The target was a DUF6894 domain-containing protein from an Alphaproteobacteria bacterium.

Target sequence: MARYFFNLRSPDKFIPDTEGQEFANLVAAKEDGLIAVREILSELVKSGGVIDTSALEITDASGTVRATIPLRQALRFSAE

Starting nanobody, numbered sequentially: EVQLVESGGGLVQAGGSLRLSCVASGITLSYAGSAWYRQPPGNERDWVATIVFPLTLYADSVKGRFTVSRDNAKNTLYLQMNSLEPEDTATYYCWDIKRRIWGQGTLVTVSS

Predicted starting complex, target first:
């Protein structure tokens, strides 16, 4: 078990998660993080918002970034 | 057994306030996101608000009046509803995004 924080880093701002949550491991946090990013993307698409270079940063309790999920990375496209 | 249980609904006058709770049992509310939906009488279920850390997201019709939050220690999702209008009358449902499960619903009736 370790505590991880889901922060959003945008080109012009940083929105921290001040609470965090316990996860079994980093893999579990990344699974939730990918689903969370998809939820954010869904809202952007519905509202006609810009999908920029923002990323979800997953940090541990020391503030070290352990994973980064760019919003764009959660989009999947068919192969040509 | 895994379930989400909403409470806090009731009858309230227009302009009033109400706080809904959704307690999860058998699971921990996911950090993938939790949401509130509502179903007005005779209508489809509409999205109200989502908490997906570090963000809270709101439908335009409730922005500035409703606040979604959660207490991880109590495994509980909240919806604070202020400045209630008759159009807010609905059964309110809690939704866990990762597991795709609904709560049982709690009825909110706003009288004019």

Every structure and effect described here came from computational prediction, and nothing was measured in the lab.

The first mutant, Y31R with V52M, scored far below the starting design, which remained the reference. In CDR1, Tyr31 had lain against target Phe6, Gln21 and Phe23 and hydrogen-bonded to Asp17 and the Gly20 backbone. In CDR2, Val52 had touched target Ala36 and Ile40. The mutant could not be placed reliably, so neither mutation could be singled out.

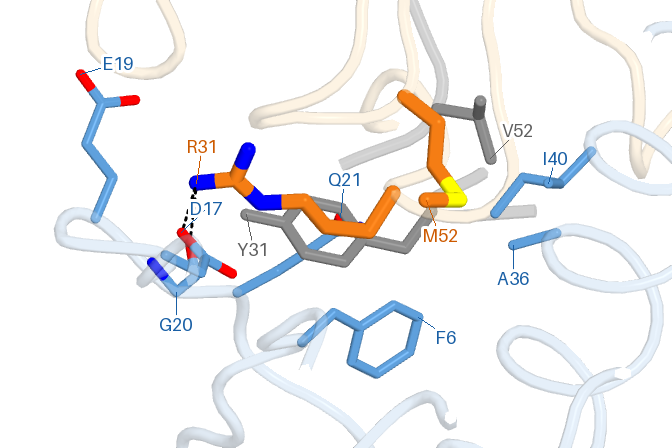
Y31R and V52M near target Phe6, Asp17, Ala36 and Ile40, with old side chains gray, new ones orange and target residues blue. Here and below, any dashes link polar atoms that lie close in one sampled model; only those that persist from model to model count as bonds in the text.

Combining Y31R with P54A and L55I in CDR2 was predicted to strengthen binding, and this mutant became the reference. Arg31 formed a salt bridge with target Asp17. Ala54 gave up proline's packing around target Leu8 and Ile15, while Ile55 kept Leu8 but left Ile40. The binder's Phe53 shifted from target Asp17 to Phe6 and Ala36, plausibly better company for a hydrophobic ring.

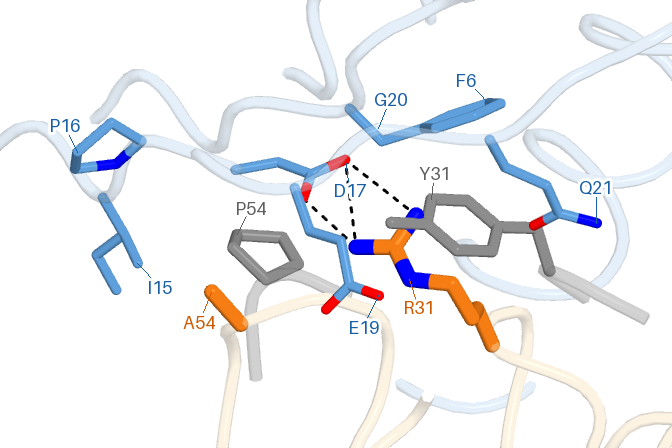
Y31R and P54A beside target Ile15, Asp17 and Gln21.

R31N, T50R and K98H together had a strongly negative predicted effect. Asn31 and CDR3's His98 lost the salt bridges to target Asp17 and Asp32, respectively. New hydrogen bonding by Asn31 and a salt bridge from CDR2's Arg50 to target Glu39 apparently did not compensate.

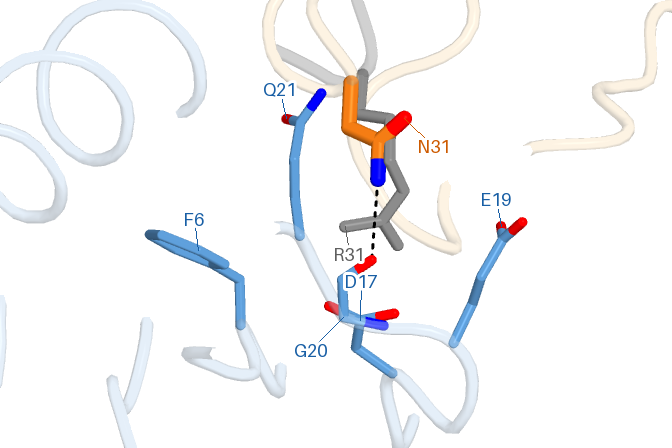
R31N near target Asp17, Gly20 and Gln21.

The mutant carrying R31F, A32S and I55R scored far below the reference, and no dependable binding arrangement emerged. It removed the charge facing target Asp17, added a hydroxyl by target Asp32 and Ile35, and put a charge where Ile55 had met target Leu8. Any of these could have contributed.

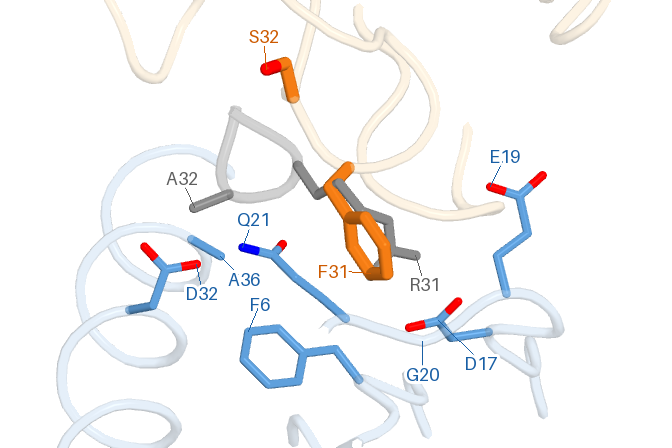
R31F and A32S near target Asp17, Gln21 and Asp32.

T50V scored about level with the reference and was not kept. Thr50 had only grazed target Glu39 and Glu43. Val50 rested against Glu39, and framework Trp47 gained a hydrogen bond to Glu43, without evident benefit.

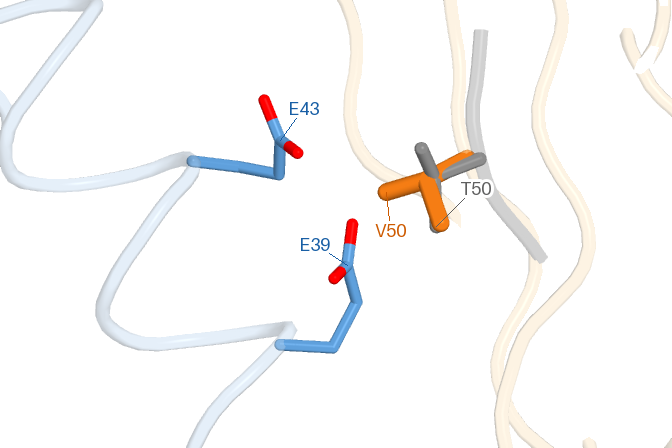
T50V beside target Glu39 and Glu43.

For S34T in CDR1 with R99N in CDR3, the predicted effect was positive, and both were carried forward. Neither position made a lasting contact with the target before or after. The binder's Thr50 settled against target Glu39, but the contacts did not really explain the gain.

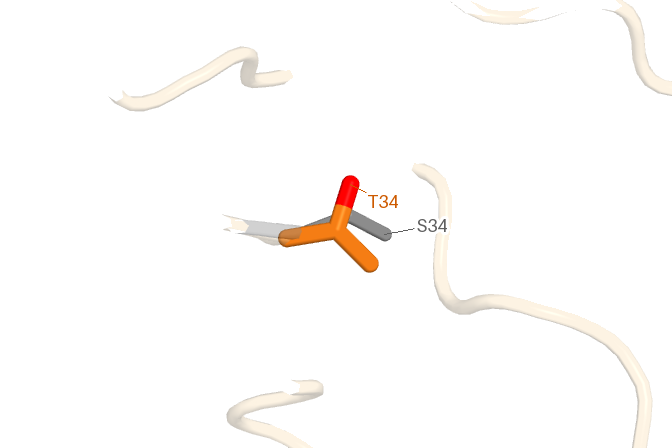
S34T, with no target residue near enough to draw.

A32S, F53E and I55Y were predicted to weaken binding greatly, leaving the nanobody's placement uncertain. Phe53 had occupied a hydrophobic patch of target Phe6, Ala36 and Leu56, where burying a glutamate would probably be costly. Serine by target Asp32 and a bulky tyrosine by target Leu8 may also have mattered.

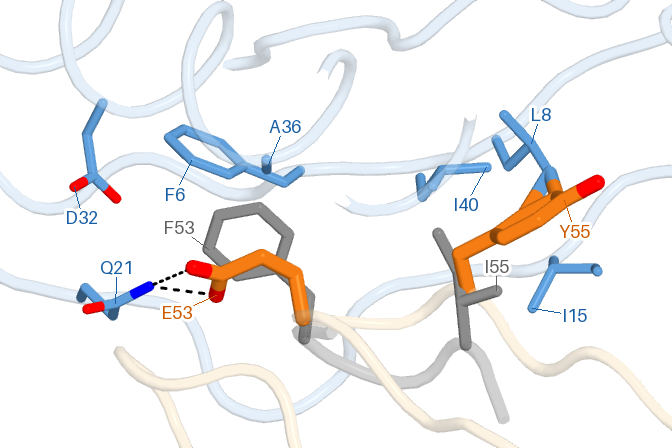
F53E and I55Y near target Phe6, Leu8 and Ala36.

A54P with I55L, which restored two starting residues, scored far below the reference. Pro54 spread over target Phe6, Asn7, Leu8, Ile15 and Asp17, and Leu55 added target Ile15 and Ile40. However, the binder's Phe53 lost target Ala36 and Leu56, and its Leu57 lost Ile40. More local packing seemed to come at the expense of how the rest of CDR2 sat.

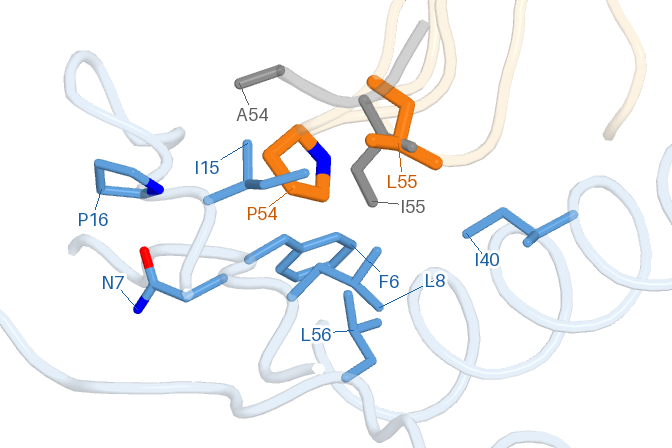
A54P and I55L near target Phe6, Leu8, Ile15 and Ile40.

A32H alone had a large negative predicted effect. Histidine kept alanine's contacts with Asp32 and Ile35 on the target helix and reached Ala36, but the binder's Lys98 lost both Ile35 and its salt bridge to Asp32. The larger side chain probably crowded the lysine out.

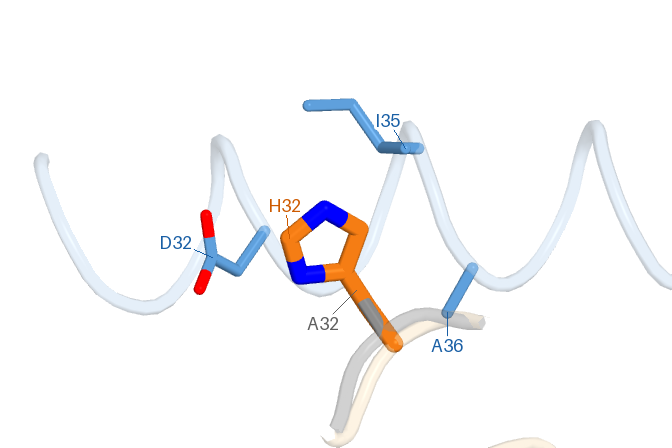
A32H beside target Asp32, Ile35 and Ala36.

F53W scored below the reference. Tryptophan retained target Phe6 and Ala36 and hydrogen-bonded to Gln21, but traded Leu56 for the acidic Asp17 and Asp32. The binder's Ala32 and Thr50 also lost contacts on the helix, suggesting that the bigger ring disturbed the surrounding fit.

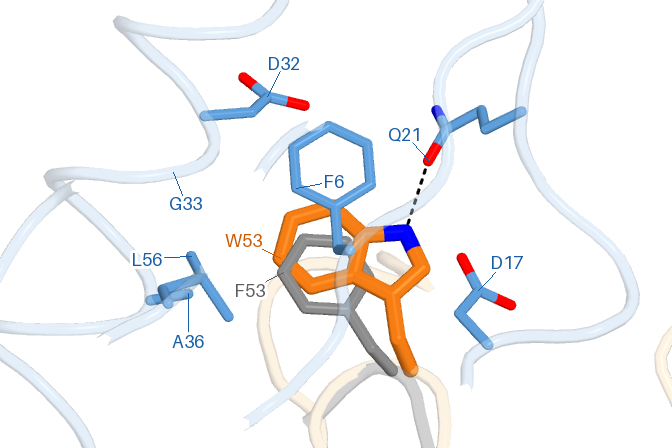
F53W among target Phe6, Gln21, Ala36 and Leu56.

A32D was predicted to weaken binding. The new aspartate kept alanine's contacts and added target Ala36, but lay close to the target's own Asp32, where like charges would be expected to repel. The binder's Lys98 also came away from target Ile35.

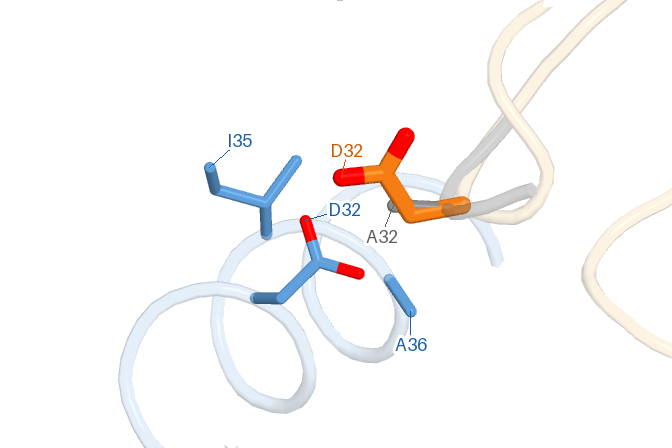
A32D near target Asp32, Ile35 and Ala36.

With A32G and I97L, the predicted effect was strongly negative. Glycine lost alanine's packing against target Asp32 and Ile35, and the binder's Lys98 again left Ile35. In CDR3, Leu97 reached target Glu39, which isoleucine had only brushed. The missing methyl was a plausible cause, though the pair did not isolate it.

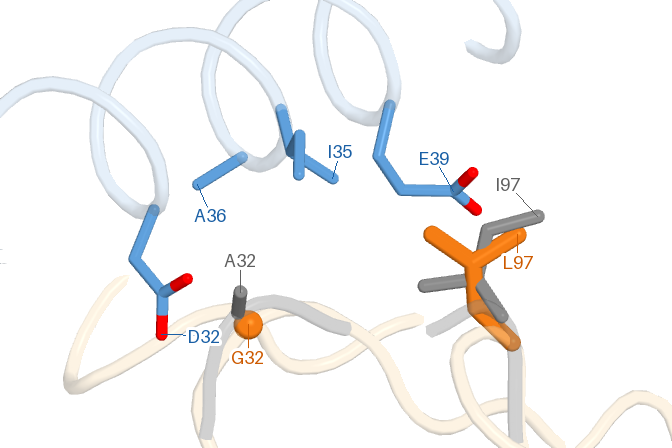
A32G and I97L along target Asp32, Ile35 and Glu39.

R31T with I97M scored far below the reference. Thr31 still touched target Gln21 but offered no salt bridge to Asp17, while Met97 leaned on target Glu39. The binder's Val52 and Phe53 lost target Ile40 and Leu56, respectively, so both charge pairing and hydrophobic packing may have suffered.

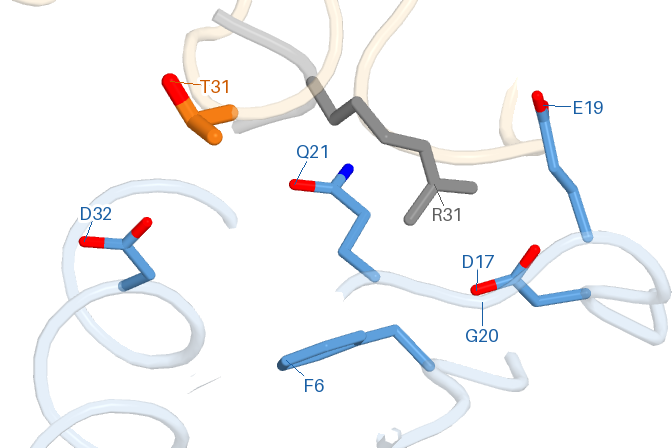
R31T beside target Asp17 and Gln21.

F53I was predicted to weaken binding sharply. Isoleucine still reached target Phe6, Ala36 and Leu56 and added Asp17, but the binder's Ala32 lost target Asp32 and its Leu57 lost target Ile40. A branched side chain apparently could not fill this site as the flat ring had.

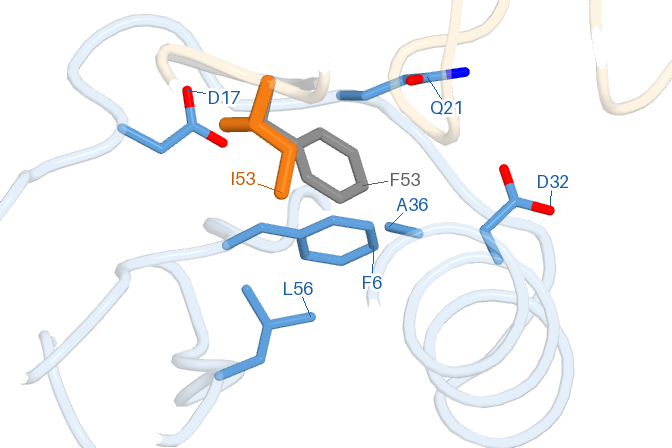
F53I among target Phe6, Asp17, Ala36 and Leu56.

I97A had an essentially neutral predicted effect and was not retained. Alanine touched target Glu39, while the binder's Thr50 lost that contact. Ile97 had only skimmed the helix, so its bulk seemed dispensable.

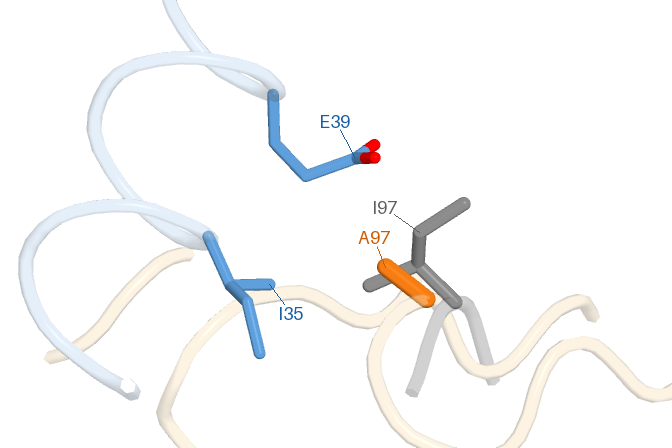
I97A near target Ile35 and Glu39.

V52M on its own scored above the reference and replaced it. Methionine met the same target residues as valine, Ala36, Glu39 and Ile40, and its longer, flexible chain may have fitted the helix more closely. The binder's Phe53 exchanged target Leu56 for Gly33. Both mutations of the first mutant were now in the reference, suggesting that their effect depended on the residues around them.

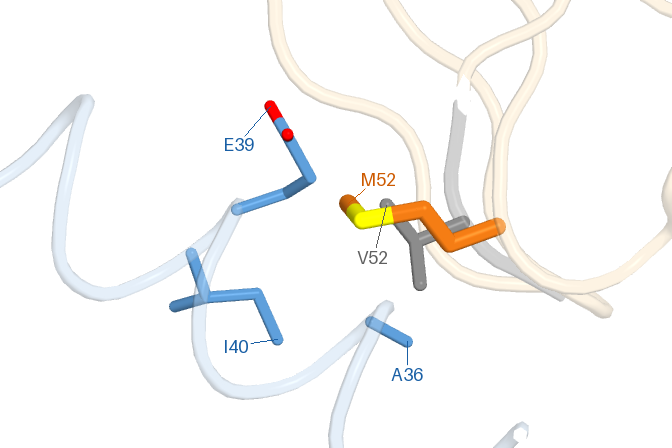
V52M against target Ala36, Glu39 and Ile40.

The predicted effect of I55S was large and negative. Isoleucine had rested on Leu8 in a target strand, whereas serine scarcely reached Leu8 or Ile15, probably leaving this hydrophobic surface poorly covered. The binder's Phe53 also moved from target Gly33 toward Asp32.

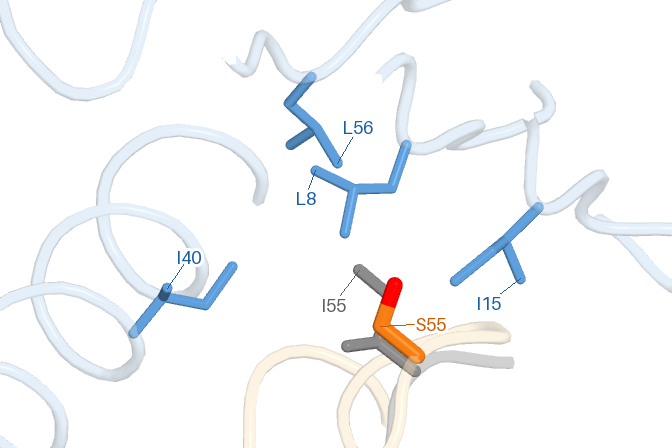
I55S near target Leu8, Ile15 and Ile40.

The best design carried Y31R, S34T, V52M, P54A, L55I and R99N. It scored far above the start, and its interface was predicted with confidence.

Final nanobody: EVQLVESGGGLVQAGGSLRLSCVASGITLSRAGTAWYRQPPGNERDWVATIMFAITLYADSVKGRFTVSRDNAKNTLYLQMNSLEPEDTATYYCWDIKNRIWGQGTLVTVSS

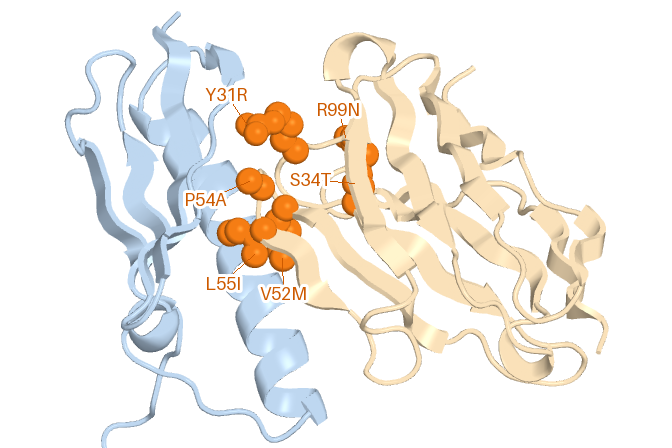
The final complex, with the target pale blue, the binder pale orange and side chains that differ from the start as orange spheres.

Overall, the predictions favored a hydrophobic CDR2 spanning the target's helix and strands. That meant Met52 on target Ala36, Glu39 and Ile40, Phe53 on target Phe6, Gly33 and Ala36, and Ile55 on target Leu8, with Ala54 and Ile55 preferred as a pair over proline and leucine. They also favored designs with Arg31 facing target Asp17 and Lys98 facing target Asp32, although neither position was changed alone. Binder position 32 suited a small alanine against the helix. The binder's Trp47 and Leu57 on target Glu43, and its Asn72 on target Glu19, added contacts but were never varied, while positions 50 and 97 tolerated valine and alanine, respectively.

The predictions disfavored bulk or negative charge at binder position 32, a larger ring or branched chain at 53, and a small polar residue at 55. Extra contacts tended not to pay when they displaced Phe53 or Lys98 from their partners on the target.